The target is a PadR family transcriptional regulator from Halobacteriales: MSDPQQVTEETPQPGTEDTLQSLVSEMNGVGSTDDAEPAAQTETIVAETARALFDESTLVVDDGMIKESLPELVTTLVELRESETHGMGVMEDLERFFGADLSPGTVYPVLHDLKDDDVLSVHELVQTKEYSVEDADAACERIEEAMAQHLAFGLLFRRALEELEDLGEDPIVEF

The starting binder is a nanobody, numbered sequentially along its chain: EVQLVESGGGLVQAGGSLRLSCVASGITISNLPLAWYRQPPGNERDWVATIYGEKTRYADSVKGRFTVSRDNAKNTLYLQMNSLEPEDTATYYCWDPDNNIWGQGTLVTVSS

Co-folded model of the target and the binder:
């Protein structure tokens, strides 16, 4: 196990930009049904990601990890939602798709900051506020920076596991 | 102008109960997300409960003891607090997260 690049080439690297871009492109080419739920696109992407990375159907992520990139995750959830893009919809997505147990006082200030920074815009309905991405370039830049940092840790940890497997005879986890 | 006004706070013995009210004006609360927060003396505000539509959520520290509800006819949000403990001593606020509007608060003191 002396060359992690060979392992990487035969096993899809979790979270590589090319892999994610290919997955997102396939998702965008397959439209939602006419009666799609507000978060149908999100559900599909999360399920495919969980399956690709963990051979599971859901993602379970620690709240601390979620909070670390909460602005970028919220921006992503707003973009992926097809309707009802209000703050409580975002909170429902965080709980449903990532198991997050966050309060409104954690999530709504992030929404307000993203609006104040012109990353998101707000459309007021009669009794709710809905969000959408206003500055796509800013949103993409923020998401790419968060993605790069998480990928860096992922690749570092994958290499550490390879070193530990060299010390042990049997792998603990298969990739 | 949108206003939220809390009432019903006071001094209560440990193990007792109180019901707080938050009367809204300038908005109709039936479809709004609304939350209760509390600020213990000398500390930051802590989330207590949220209501949106028929869904309610509670902080672990109050789950099973507190109940959030609303009366759309009176445009009023309620927090029923049972089995009160000295640690529940705080100023209680209602909050409209969409509009970022806070009430002025109502003080609850729980004595042992």
């Amino acid at each position: 196990m002396s060359d992690p690049q060979q392992v990487t080439e035969e096993t899809p690297q979790p979270g590589t930009e090319d892999t994610l871009q290919s997955l997102v492109s396939e998702m965008n080419g397959v439209g939602s049904t006419d009666d799609a739920e507000p978060a149908a696109q999100t559900e599909t992407i999360v399920a495919e990601t969980a399956r690709a990375l963990f051979d599971e159907s859901t993602l379970v992520v620690d709240d601390g990890m979620i909070k670390e990139s909460l602005p970028e995750l919220v921006t992503t959830l707003v973009e992926l939602r097809e309707s009802e893009t209000h703050g409580m919809g975002v909170m429902e997505d965080l709980e449903r798709f990532f198991g997050a147990d966050l309060s409104p006082g954690t999530v709504y200030p992030v929404l307000h900051d993203l609006k104040d920074d012109d990353v998101l815009s707000v459309h007021e309905l009669v009794q709710t506020k809905e969000y959408s991405v206003e500055d796509a370039d800013a949103a993409c830049e923020r998401i790419e920076e968060a993605m790069a940092q998480h990928l860096a840790f992922g690749l570092l940890f994958r290499r550490a596991l390879e070193e530990l497997e060299d010390l042990g005879e049997d792998p603990i986890v298969e990739f | 102008e949108v206003q939220l006004v809390e009432s019903g706070g006071g001094l209560v013995q440990a193990g007792g109960s109180l019901r707080l009210s938050c009367v809204a004006s300038g908005i109709t609360i039936s479809n709004l997300p609304l939350a209760w927060y509390r600020q213990p003396p000398g500390n930051e505000r802590d989330w207590v409960a949220t209501i949106y539509g028929e869904k309610t959520r509670y902080a672990d520290s109050v789950k099973g003891r507190f109940t959030v509800s609303r009366d759309n006819a009176k445009n009023t949000l309620y927090l029923q607090m049972n089995s009160l403990e000295p640690e529940d001593t705080a100023t209680y606020y209602c909050w409209d997260p969409d509009n970022n509007i806070w009430g002025q608060g109502t003080l609850v003191t729980v004595s042992s």

The site spans the target's helical M88, E92, E95, P104, G105, Y108 and H112, loop residues including H86 and V126 to T128, and K129 on a strand. All structures and binding changes here are computed, not measured in the lab. Each mutant is built on the incumbent, the best design so far.

## Positions 33, 57 and 97

The binder's P33 (CDR1) rests on target M88, R57 (CDR2) forms a salt bridge with target E95, and P97 (CDR3) meets target Y108 and H112. Would P33->V, R57->N and P97->M change binding?

Yes, it is predicted to be far weaker. The model cannot place this mutant reliably, and no substitution can be singled out.

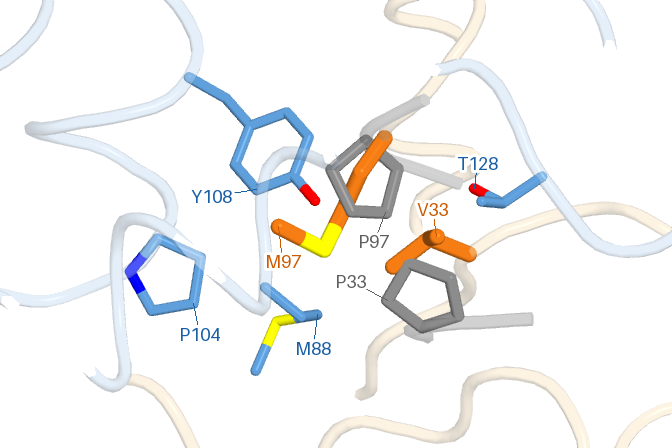
P97->M and P33->V near target M88, P104 and Y108, with old side chains gray, new ones orange and target residues blue. The close-ups each come from a single predicted structure, whose polar contacts are dashed; the description keeps to bonds found in a majority of the models.

## Positions 31, 52 and 97

N31 lies against target Q127, while Y52 hydrogen-bonds to target H86 and touches M88. What is the impact of N31->R, Y52->F and P97->N?

Predicted binding is about the same. F52 gives up the hydrogen bond but reaches target T128, while R31 and N97 keep their predecessors' contacts.

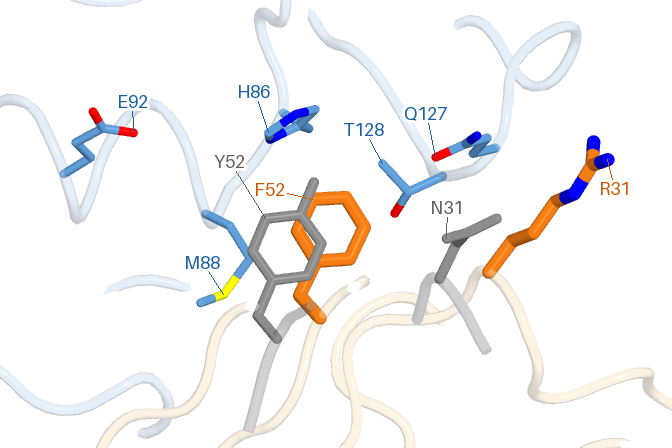
Y52->F and N31->R near target H86, M88, Q127 and T128.

## Positions 28 and 98

T28 grazes target Q127, and D98 lies against target K129, hydrogen-bonding to it through its backbone. What's the verdict on T28->I with D98->E?

Unfavourable, with weaker binding predicted. I28 settles against Q127 and E98 reaches target Y108, but the hydrogen bond disappears. The longer acid may fit poorly, though its effect is not isolated.

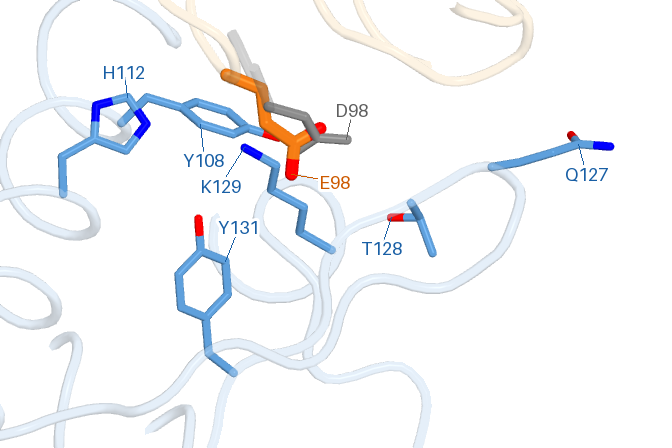
D98->E near target Y108, T128 and K129.

## Position 30

S30 only brushes target Q127. Is S30->L an upgrade?

No, more of a sidegrade in the model. Leucine makes equally little contact, probably leaving its greasy side chain nothing to bury against.

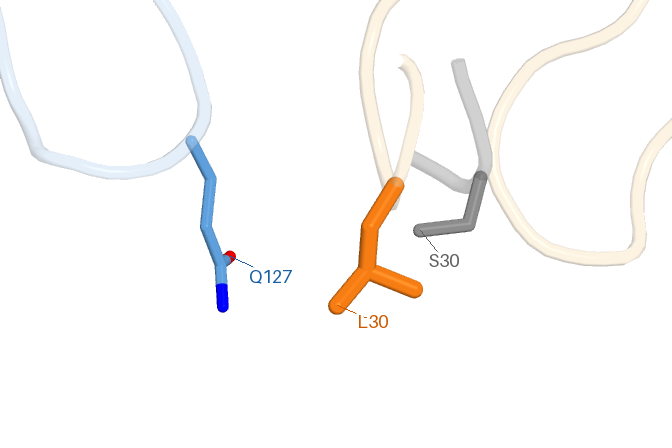
S30->L beside target Q127.

## Positions 33 and 98

P33 sits on target M88, and D98 on target K129. Would P33->F with D98->Y alter binding?

Yes, the prediction is much weaker binding, with no dependable docked structure. Either ring might crowd a space that held a small residue.

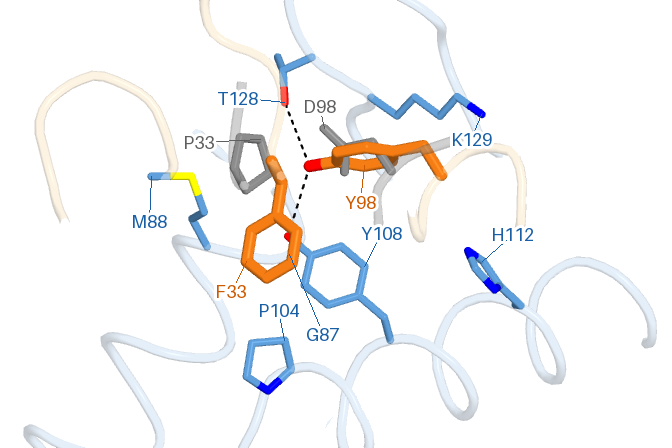
D98->Y and P33->F near target M88, Y108 and K129.

## Positions 30, 50 and 95

T50 touches target M88 and P104, W95 covers target P104 and G105, and S30 is peripheral. How do S30->N, T50->S and W95->L affect binding?

Predicted strength drops sharply, and the binder's placement becomes uncertain. Shrinking both central side chains plausibly removes the surface that cradles P104.

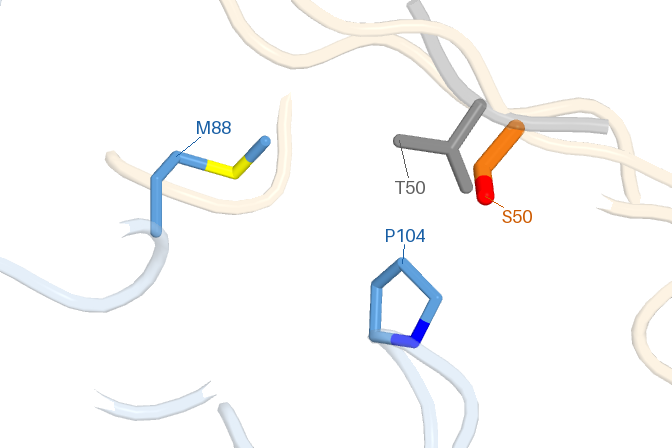
T50->S near target M88 and P104.

## Positions 97 and 98

These CDR3 neighbours contact target Y108, H112 and K129. What's the verdict on P97->Y with D98->Y?

Very unfavourable in the prediction, with no credible complex. D98->Y has now appeared in two collapses, which makes it suspect, although it is never tested alone.

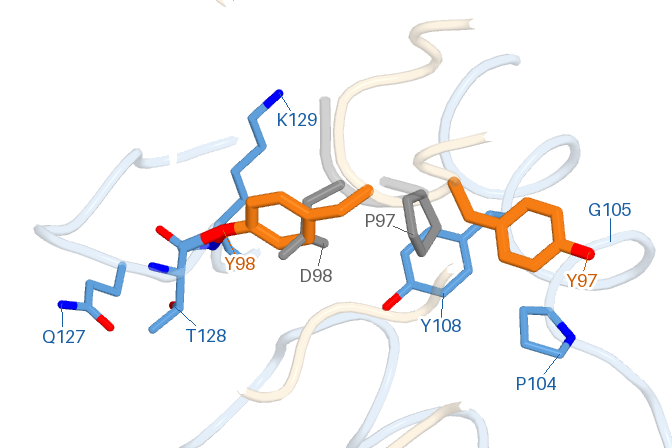
D98->Y and P97->Y near target P104, Y108 and K129.

## Position 50

T50 nestles against target M88 and P104. Is T50->S by itself an upgrade?

No, a predicted downgrade. Serine scarcely reaches either residue, and new contacts elsewhere do not compensate. Threonine's methyl group probably fills a gap in this nonpolar patch.

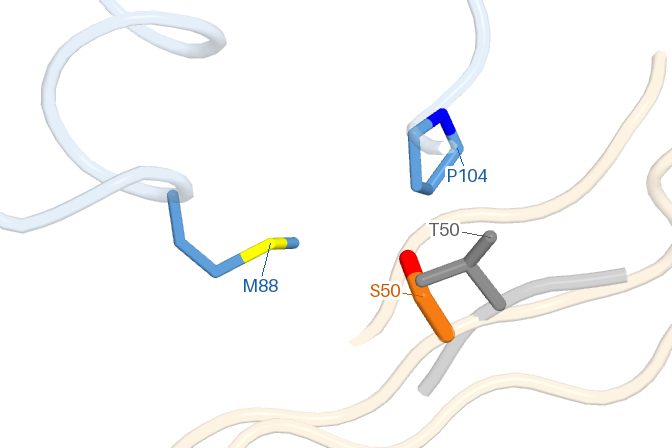
T50->S alone, beside target M88 and P104.

## Position 97

P97 leans on target Y108, and its backbone hydrogen-bonds to target H112. Would P97->Q make any difference?

Yes, the mutant is predicted to bind more strongly and becomes the incumbent. Q97 keeps both contacts and adds target P104. W95 gains target Y108 and Y52 bonds to target E92, though P33 leaves M88 and T50 leaves P104. Glutamine's reach may help, since the shorter asparagine, tried alongside other changes, gained no P104 contact.

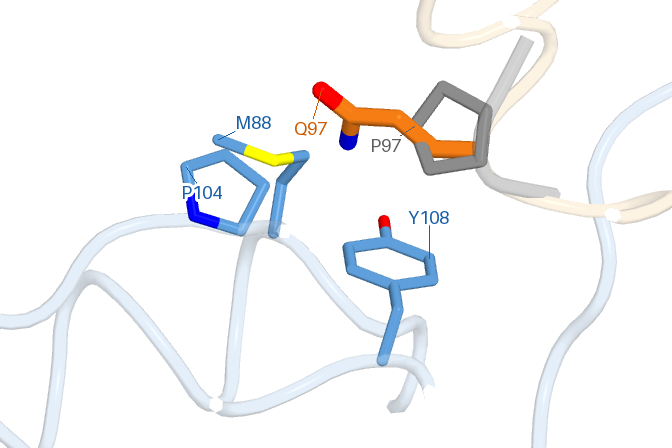
P97->Q near target M88, P104 and Y108.

## Position 57

R57 pairs with the target's acidic E95. What does R57->F do to binding?

Computed strength falls steeply, and no trustworthy pose remains. Phenylalanine cannot form the salt bridge, suggesting that the charge matters here. The earlier mutant carrying R57->N fits that reading.

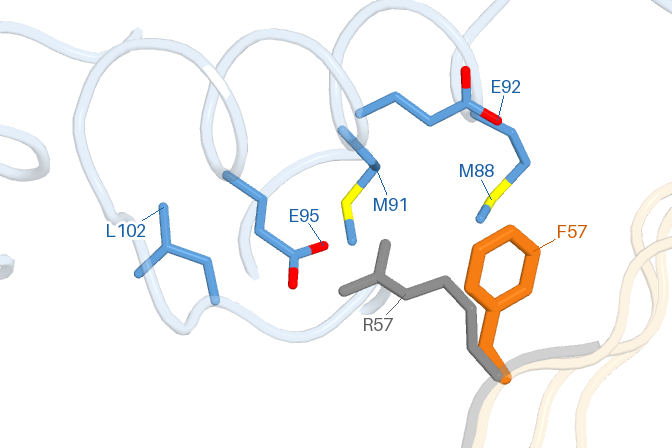
R57->F, laid onto the earlier design's pose, near target M91, E92 and E95.

## Positions 29, 30 and 100

In the incumbent, I29 and S30 have no lasting target contact, and N100 touches target H112. What's the verdict on I29->P, S30->L and N100->D?

Unfavourable: modelled binding weakens. P29 and L30 remain unengaged, and D100 still touches H112. Y52 trades its bond with target E92 for contact with H86, and Q97 bonds to target Y108. These shifts offer no clear explanation.

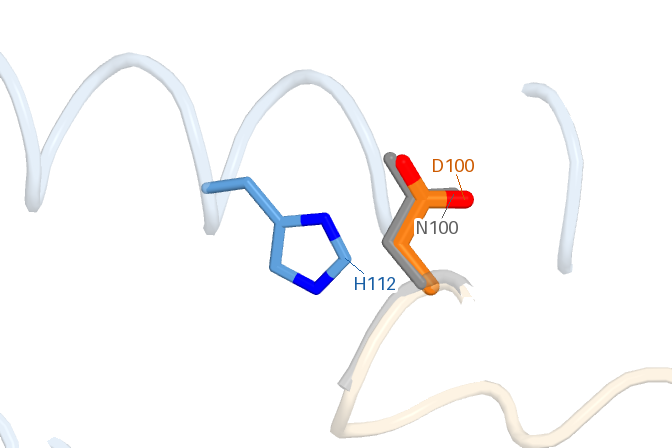
N100->D beside target H112.

## Positions 29 and 100

Again I29 is unengaged and N100 rests on target H112. Are I29->P and N100->D an upgrade if S30 stays?

Yes, a predicted upgrade, and both are carried forward. P29 now lies against target V126 and Q127, N31's backbone bonds to Q127, and D100 keeps H112. Proline may hold CDR1 in a useful shape, but the credit is shared. Only S30->L separates this mutant from the previous one, so leucine appears costly in this setting.

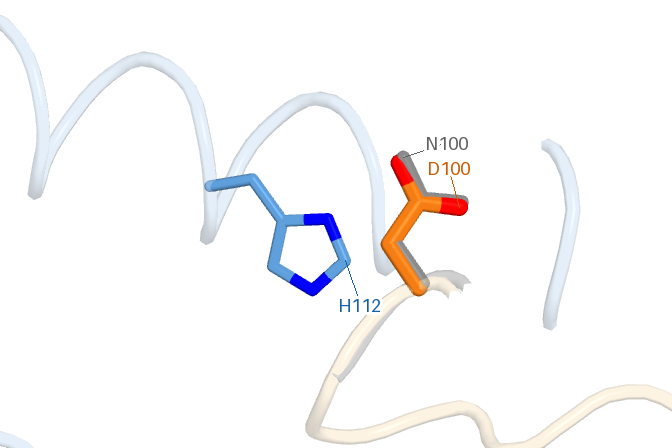
N100->D, in the mutant retaining S30, beside target H112.

## Positions 31 and 98

N31 bonds to target Q127, and D98 now hydrogen-bonds with target H112, T128 and K129. Would N31->Q with D98->A change how the binder holds on?

Yes, it is expected to hold far more weakly, and the model finds no convincing arrangement. Alanine cannot make aspartate's side-chain hydrogen bonds, a likely cause, though Q31 may contribute.

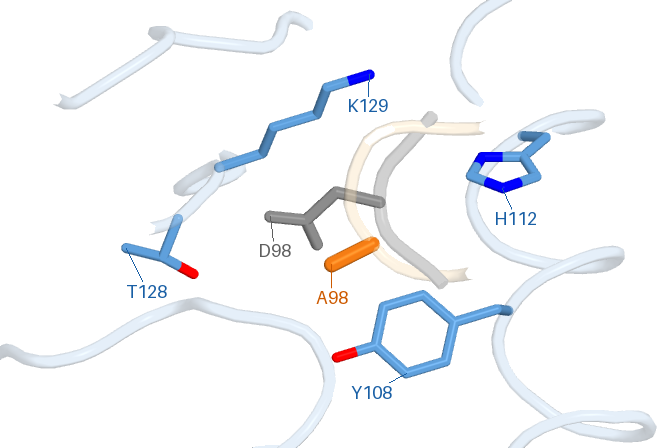
D98->A near target H112, T128 and K129.

## Positions 30, 31 and 52

S30 and N31 both hydrogen-bond to target Q127, while Y52 touches target M88 and bonds to E92. What is the impact of S30->L, N31->P and Y52->F?

Predicted strength increases, giving a new incumbent with all three. P31 hardly meets Q127, but L30's backbone bonds to it and L32 closes against it. F52 lies on target H86 and M88, and K55 loses its salt bridge to E92. L30 and F52 each appeared earlier without a gain, so the benefit may come from P31 shaping the loop or from the combination.

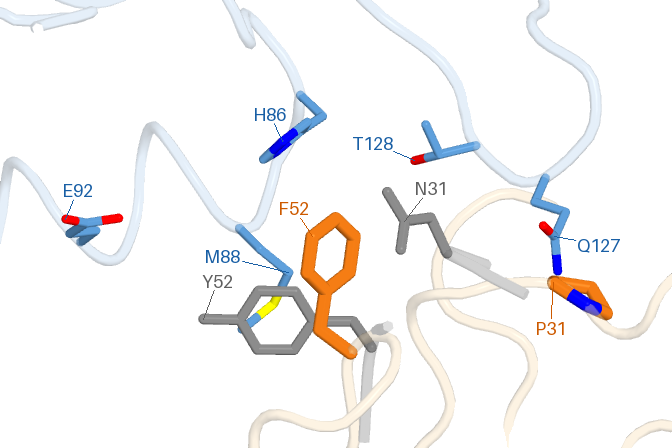
Y52->F and N31->P near target H86, M88, E92 and Q127.

## Position 55

K55 now only skims target E92. What's the verdict on K55->L?

Neutral, with predicted binding essentially unchanged, so K55 stays. Leucine makes no stable contact, and with the salt bridge already gone there was probably little to lose.

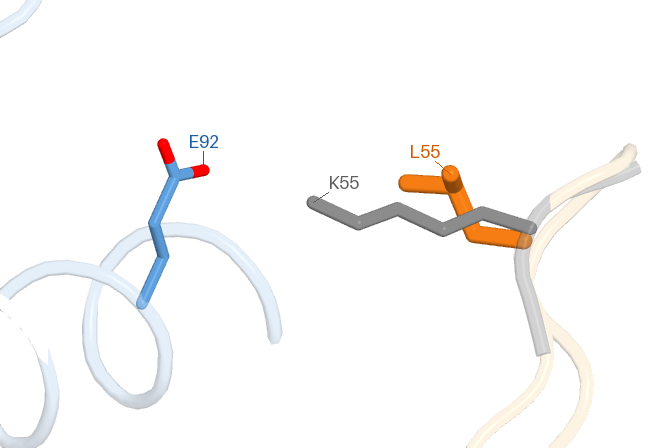
K55->L near target E92.

## Positions 31 and 99

P31 sits at the edge of target Q127, and N99 hydrogen-bonds to target K129. Is P31->D with N99->G an upgrade?

No, a large predicted downgrade. D31 touches Q127, but L30 and L32 lose their backbone bonds to it, and G99 all but lets go of K129. Both loops seem to loosen, and either substitution could be responsible.

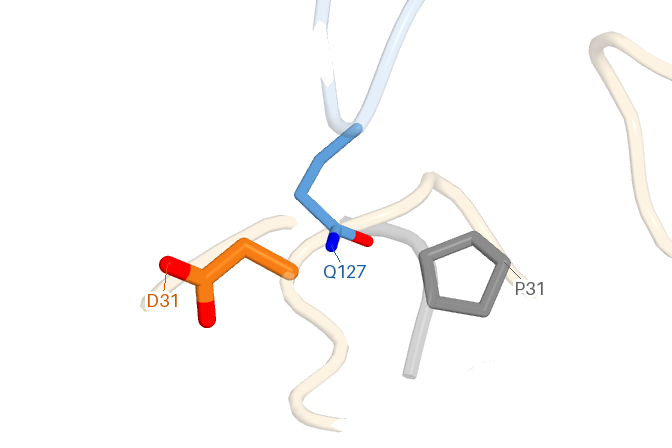
P31->D beside target Q127, with the old binder laid onto the new pose.

## What the target asks of a binder

The best design carries I29->P, S30->L, N31->P, Y52->F, P97->Q and N100->D. It has a confidently modelled interface and is predicted to bind far better than the start.

Its sequence is: EVQLVESGGGLVQAGGSLRLSCVASGITPLPLPLAWYRQPPGNERDWVATIFGEKTRYADSVKGRFTVSRDNAKNTLYLQMNSLEPEDTATYYCWDQDNDIWGQGTLVTVSS

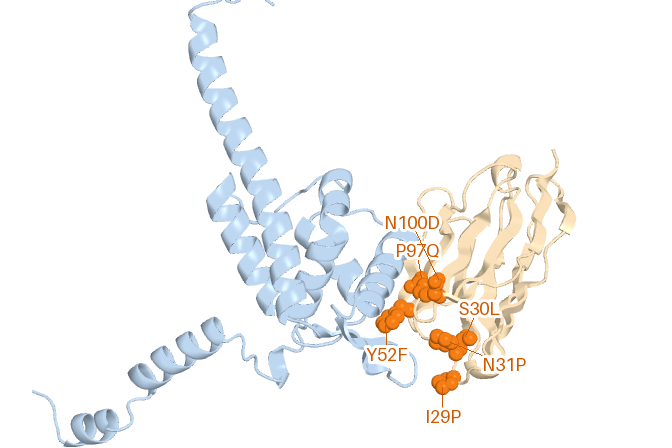
The whole final complex, with the target pale blue, the binder pale orange and side chains that differ from the start as orange spheres.

The predictions favor close, largely nonpolar cover over the target's M88, P104 and Y108, supplied by the binder's W47, T50, F52, W95 and Q97, with Y37 bonding to the backbone of target G105. Threonine beats serine at 50, and glutamine beats proline at 97.

Along the target's H112, T128 and K129, they favor short polar side chains, as in D98, N99 and D100. At target V126 and Q127, they favor a CDR1 that offers backbone hydrogen bonds from L30 and L32, perhaps steadied by P29 and P31.

Arginine is worth keeping at 57, although its salt bridge is not among the final model's contacts, whereas 55 tolerates leucine. The changes to avoid are shrinking T50, putting phenylalanine at 57 and, on evidence from combined substitutions only, replacing P33, W95, D98 or N99.